Fitting a nanobody to a B3/B4 tRNA-binding domain

A surface that mixes oily side chains with polar groups poses a chemical problem: a binder gains by covering the former, but pays for any hydrogen bond to water that it breaks and fails to replace. The site here is such a surface, spread over the helices, strands and loops of a B3/B4 tRNA-binding domain-containing protein from Bacillota. The structures and binding effects below may be plausible, but all are computed rather than measured.

The target sequence: MLSVTERWKQIHQGASLGLMVVKNVSSLEQYEALQDCKRDLEAVLRATFTSKEELSKSFPISVYSEYYKRYKKTYHVFQQLESIIFKGKSIPDVSPVVESMFMAELKNGLLTAGHEYAALNLPLTLDVATGNETYTLINGKKQAVKPQDMILSDAADIISSIIYGPDLRTCILPDTKDVVFIVYAPVGISRDMVINHFTDIYAYVKLASPEARIDQQHVYA

The starting nanobody: QVQLVESGGGMVQPGGSLRLSCAASGFTFSDYDMSWVRRAPGKGPEWVSVILAIFGATSYADSVEGRFTISRDNAKNTLYLQMNSLKPEDTALYYCARVEYVVIYPLLYWGQGTQVTVSS

Numbering runs sequentially along each chain, without an antibody scheme. At the start, the binder's framework lies against target residues including L168, L173 and D175, while its third variable loop, CDR3, reaches target H76, Q80, V94 and I138. Each trial alters the template, meaning the best design so far.

Trial 1 makes two CDR3 substitutions, V99T and P106M. Binder V99 rests on target N139, and binder P106 on target I138. Within the binder, the pair decreases predicted affinity for the target. The variant cannot be placed reliably. Losing proline's rigidity may unsettle the loop, but neither substitution is tested alone.

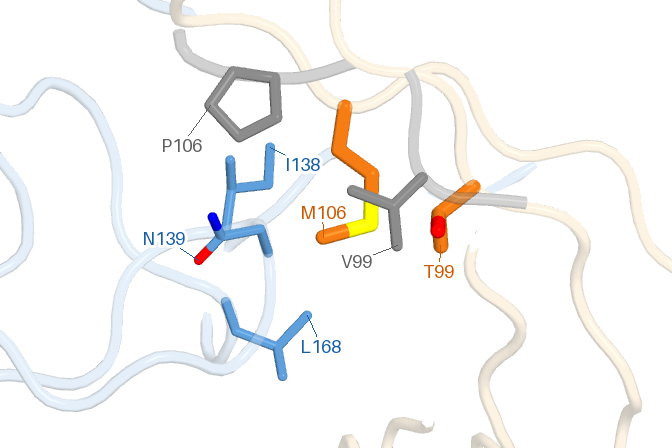
V99T and P106M near target I138, N139 and L168, with old side chains in gray, new ones in orange and target residues in blue. Dashes in these pictures mark polar contacts in a single prediction; only those that persist from model to model count as bonds in the text.

Trial 2 applies V102T to a CDR3 valine that leans on target Q80. If this is built into the binder, the target is expected to find it a looser partner. The new contacts are uncertain. Threonine trades a methyl group for a hydroxyl, so added polarity may be unwelcome here, at least in this template.

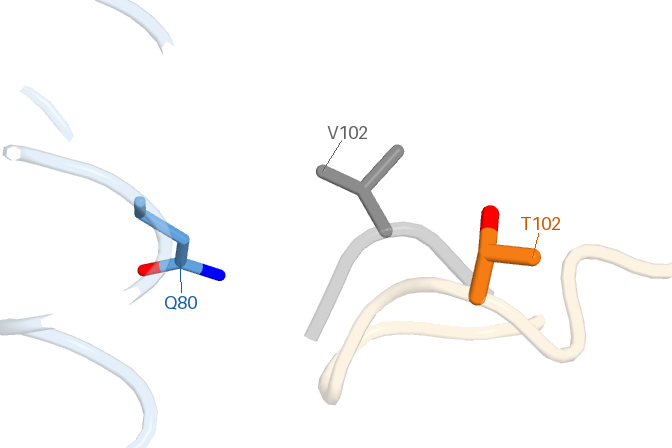
V102T beside target Q80.

Trial 3, I104V, trims a CDR3 side chain lying against target H76. In summary, predicted binding moves neither way. The valine contacts target P166 instead, perhaps exchanging one modest contact for another.

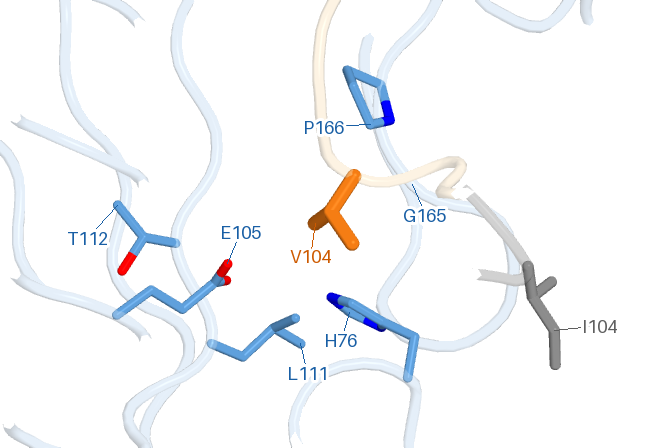
I104V near target H76 and P166, with the old binder laid onto the new pose.

Trial 4 combines V102T with Y105T. Binder V102 touches target Q80, while binder Y105, also in CDR3, only grazes target E105 and P166. Together the changes leave modelled affinity about the same. Since V102T alone does worse, removing the tyrosine may offset its cost, though there is no dependable structure to show how.

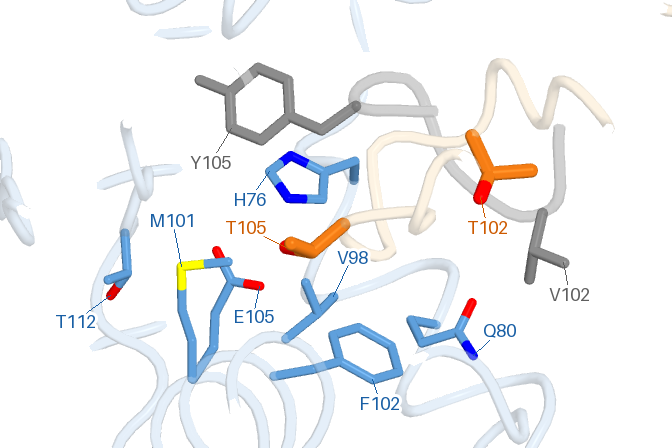
V102T and Y105T near target H76, Q80 and E105, with the variant laid onto the earlier design's pose.

Trial 5, V99Y, puts an aromatic ring where valine meets target N139. With it, the target is predicted to find the binder an essentially unchanged partner. Where the ring settles is unclear, so contacts cannot explain the tolerance. The starting design remains the template.

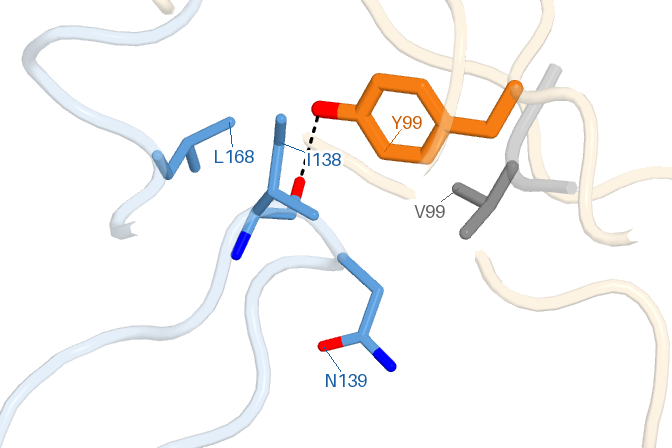
V99Y near target I138, N139 and L168.

Trial 6 pairs V102F with Y105R, replacing the valine on target Q80 and the tyrosine that skims target E105 and P166. The direction of predicted binding is sharply upward, and this becomes the template.

Binder F102 reaches a hydrophobic cluster made of target I84, I91, P92, F102 and L106, while still touching target Q80 and hydrogen bonding to it through the backbone. Binder R105 lies along target H76 and hydrogen bonds to it and to the backbone of target I163. The binder also shifts: its P45, V103 and P106 gain target L168, Q79 and N139 respectively, and its V99 leaves target N139. Burying a large ring among oily side chains is a likely source of the gain, but this trial cannot divide the credit.

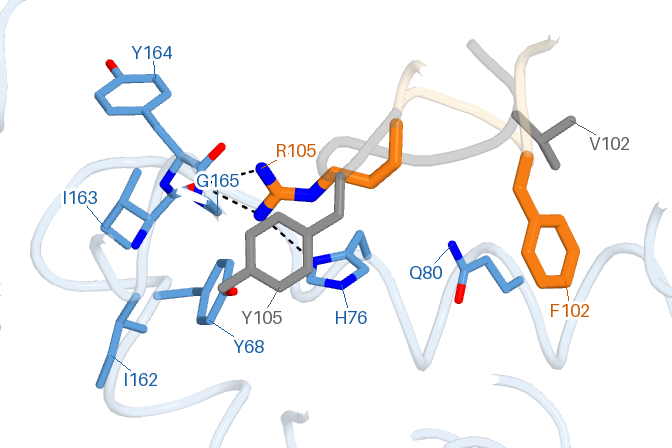
V102F and Y105R near target Y68, H76, Q80 and I163.

Trial 7, R105I, replaces the arginine that bonds to target H76 and the I163 backbone. Within the binder, this change does not appreciably alter computed affinity. Isoleucine still covers target H76 but loses the hydrogen bonds. Perhaps those bonds only just repay the cost of taking arginine out of water. The template keeps R105.

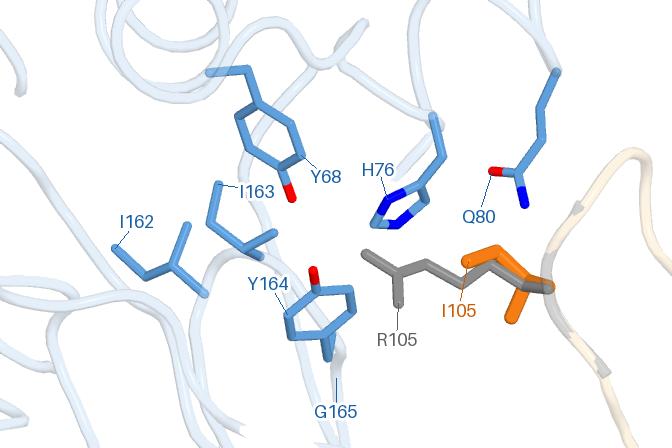
R105I near target Y68, H76, I162 and I163.

Trial 8 introduces E100N and V103L in CDR3. Binder E100 brushes target P92 and V94, and binder V103 sits against target Q79 and Q80. If both are made, the target is expected to find a much looser partner. No trustworthy pose emerges. Leucine may fit poorly against the target helix, or the lost charge may matter, although neither effect is isolated.

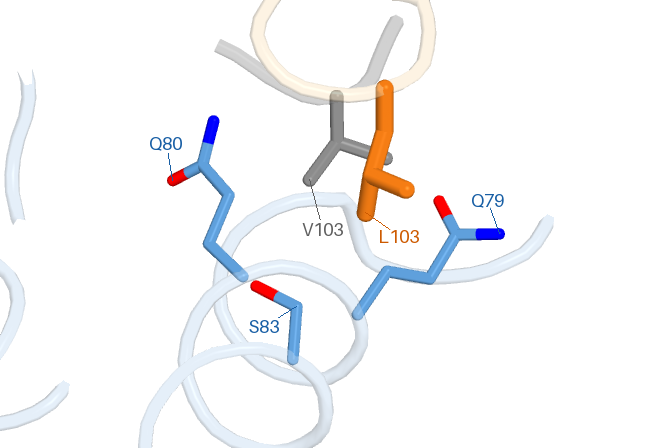
V103L beside target Q79, Q80 and S83.

Trial 9, I104D, puts a carboxylate in place of the isoleucine on target H76. Predicted binding moves upward, and D104 joins the template. The aspartate itself makes only glancing contact with target Q79, while binder Y101 gains a hydrogen bond to target N139. Direct contacts explain little. A charged group may suit these polar surroundings better, or let the loop settle differently.

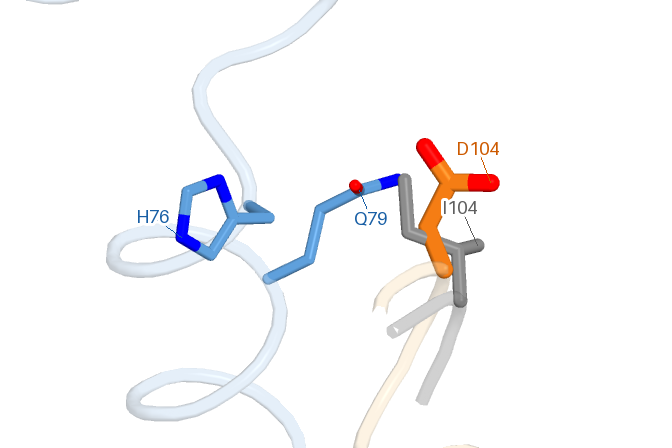
I104D beside target H76 and Q79.

Trial 10, V103Q, offers an amide where valine meets target Q79 and Q80. The change leaves predicted affinity about where it was, and the template stands. Glutamine touches the same residues, which suggests that this position does not depend on a hydrophobic side chain.

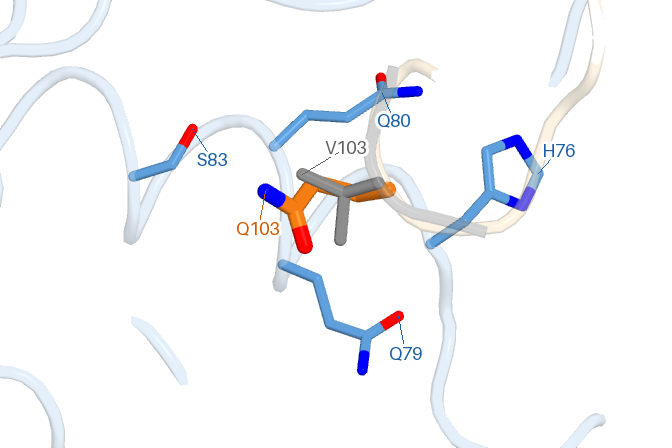
V103Q near target H76, Q79, Q80 and S83.

Trial 11 combines R98Y with F102L. Binder R98, at the base of CDR3, scarcely reaches target D93, while binder F102 occupies the hydrophobic cluster. With both changes engineered in, the binder is predicted to be a far looser partner.

Binder Y98 finds no stable contact. Binder L102 keeps target Q80, P92 and F102 but no longer reaches target I84 or L106. Nearby, binder R105 loses its hydrogen bonds to target Y68 and H76 and forms a salt bridge with target E105. Leucine probably underfills the space that the ring occupied, though R98Y may share the blame.

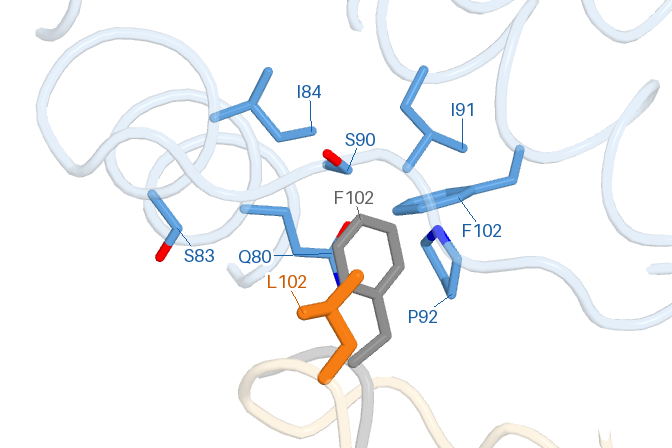
Binder F102L among target Q80, I84, I91, P92 and F102.

Trial 12 makes F55N and V103G. Binder F55, in CDR2, has no lasting contact with the target, and binder V103 lies on target Q79 and Q80. The computed direction for binding is upward, and both substitutions are carried forward.

Binder N55 also stays clear, and G103 hardly touches the target glutamines. Their neighbourhood changes, however: binder F102 adds target I91, and binder D104 settles onto target Q79 with a backbone hydrogen bond, while binder R105 loses a bond to the backbone of target Y164. Glycine may let the loop bend closer to the helix, but removing an apparently exposed ring at position 55 could contribute too.

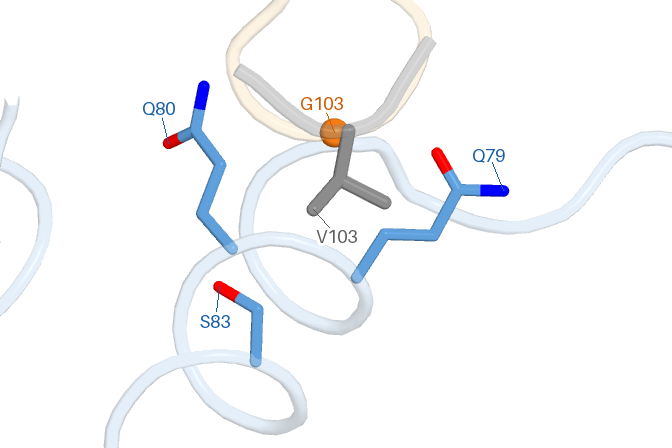
V103G beside target Q79, Q80 and S83.

Trial 13, E100I, replaces a glutamate that now rests on target P92. Within the binder, the change makes little difference to predicted affinity and is not kept. Isoleucine holds the same contact, while binder L107 loses target V94. The charge therefore seems dispensable in this template, which weakens it as an explanation for trial 8.

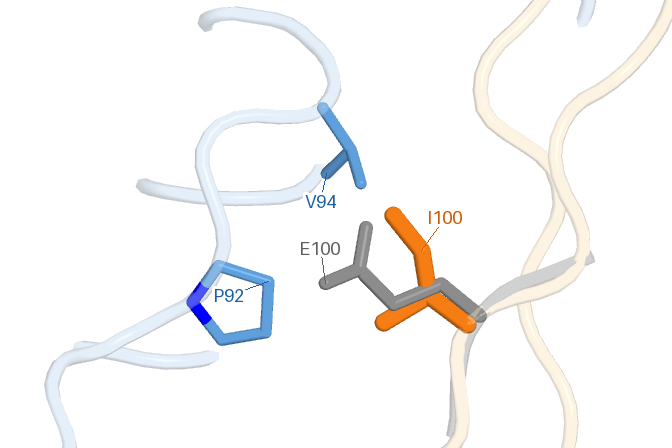
E100I beside target P92 and V94.

Trial 14 is R105K. The arginine now lies against target H76, Y164 and G165, and hydrogen bonds to target Y68, H76 and the backbones of I162 and I163. Given lysine instead, the target is expected to find a looser partner. Only the packing on target H76 survives. Since isoleucine is tolerated in an earlier template, lost bonds alone are an incomplete explanation. Lysine may pay for partly burying a charge without earning arginine's hydrogen bonds in return.

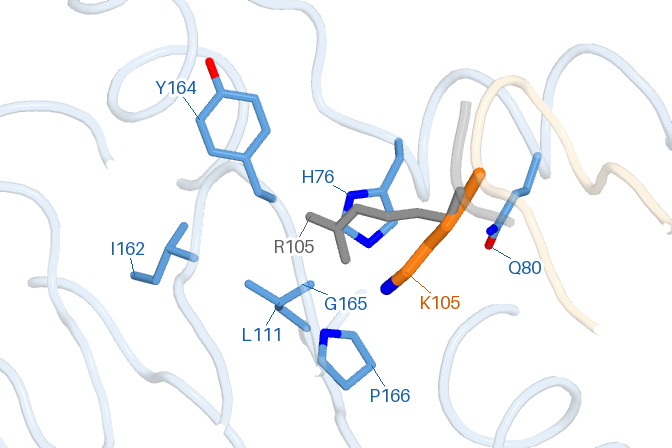
R105K near target H76, I162, Y164 and G165.

Trial 15, L107Y, enlarges a CDR3 residue that touches target V94 and F102. Predicted binding heads upward, and the variant becomes the template. Tyrosine keeps those contacts and adds a hydrogen bond to target H76, so a ring tipped with a hydroxyl seems to suit this border between oily and polar surface. Elsewhere, binder R98 bonds to the backbone of target D93, and binder W47 and E100 gain target N139 and V94 respectively. Binder Y101 loses its bond to target N139, and the backbones of binder F102 and D104 lose theirs to target Q80 and Q79, so the gain probably reflects a net trade.

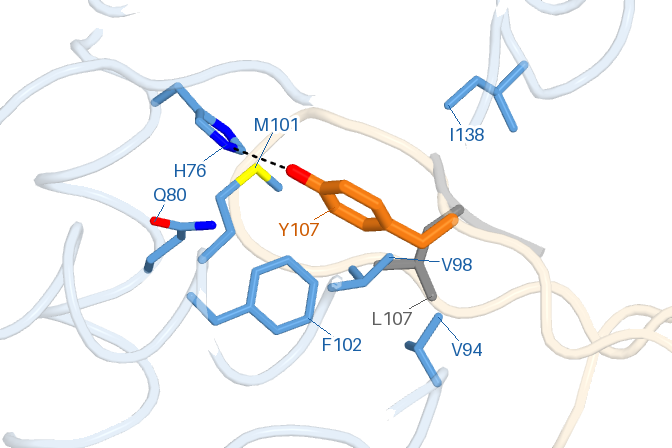
L107Y near target H76, V94 and F102.

The best design overall carries F55N, V102F, V103G, I104D, Y105R and L107Y. It is predicted to bind far better than the start, and its interface is modelled with confidence.

Its sequence: QVQLVESGGGMVQPGGSLRLSCAASGFTFSDYDMSWVRRAPGKGPEWVSVILAINGATSYADSVEGRFTISRDNAKNTLYLQMNSLKPEDTALYYCARVEYFGDRPYLYWGQGTQVTVSS

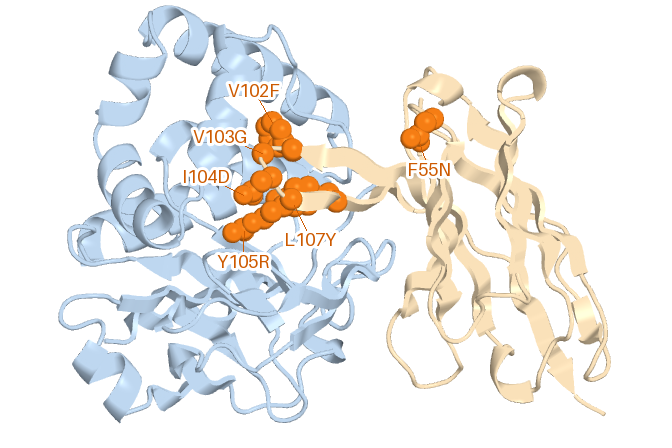
The whole final complex, with the target in pale blue, the binder in pale orange and side chains that differ from the start as orange spheres.

The predictions favor a CDR3 that serves both kinds of chemistry. At binder position 102 they favor phenylalanine, large enough to span target I84, P92, F102 and L106, although it is only ever tested alongside another change. Around target H76 they favor tyrosine at binder 107, aspartate at 104 and a hydrogen-bonding arginine at 105, where isoleucine also serves in an earlier template. In the final model, binder D104 bonds to target H76 and Q79. Glycine at binder 103 is favored in company with asparagine at 55.

Unchanged positions carry much of the rest. Binder P106 and L108 cover target I138, framework W47 lies on target N139 and G140, framework P45 and W110 meet target L173, and framework R39 forms a salt bridge with target D175. The predictions argue against lysine at binder 105, threonine on its own at 102, and the pairs V99T with P106M, E100N with V103L, and R98Y with F102L. Overall, they favor filling the target's hydrophobic cluster and giving the polar groups beside it partners to bond with.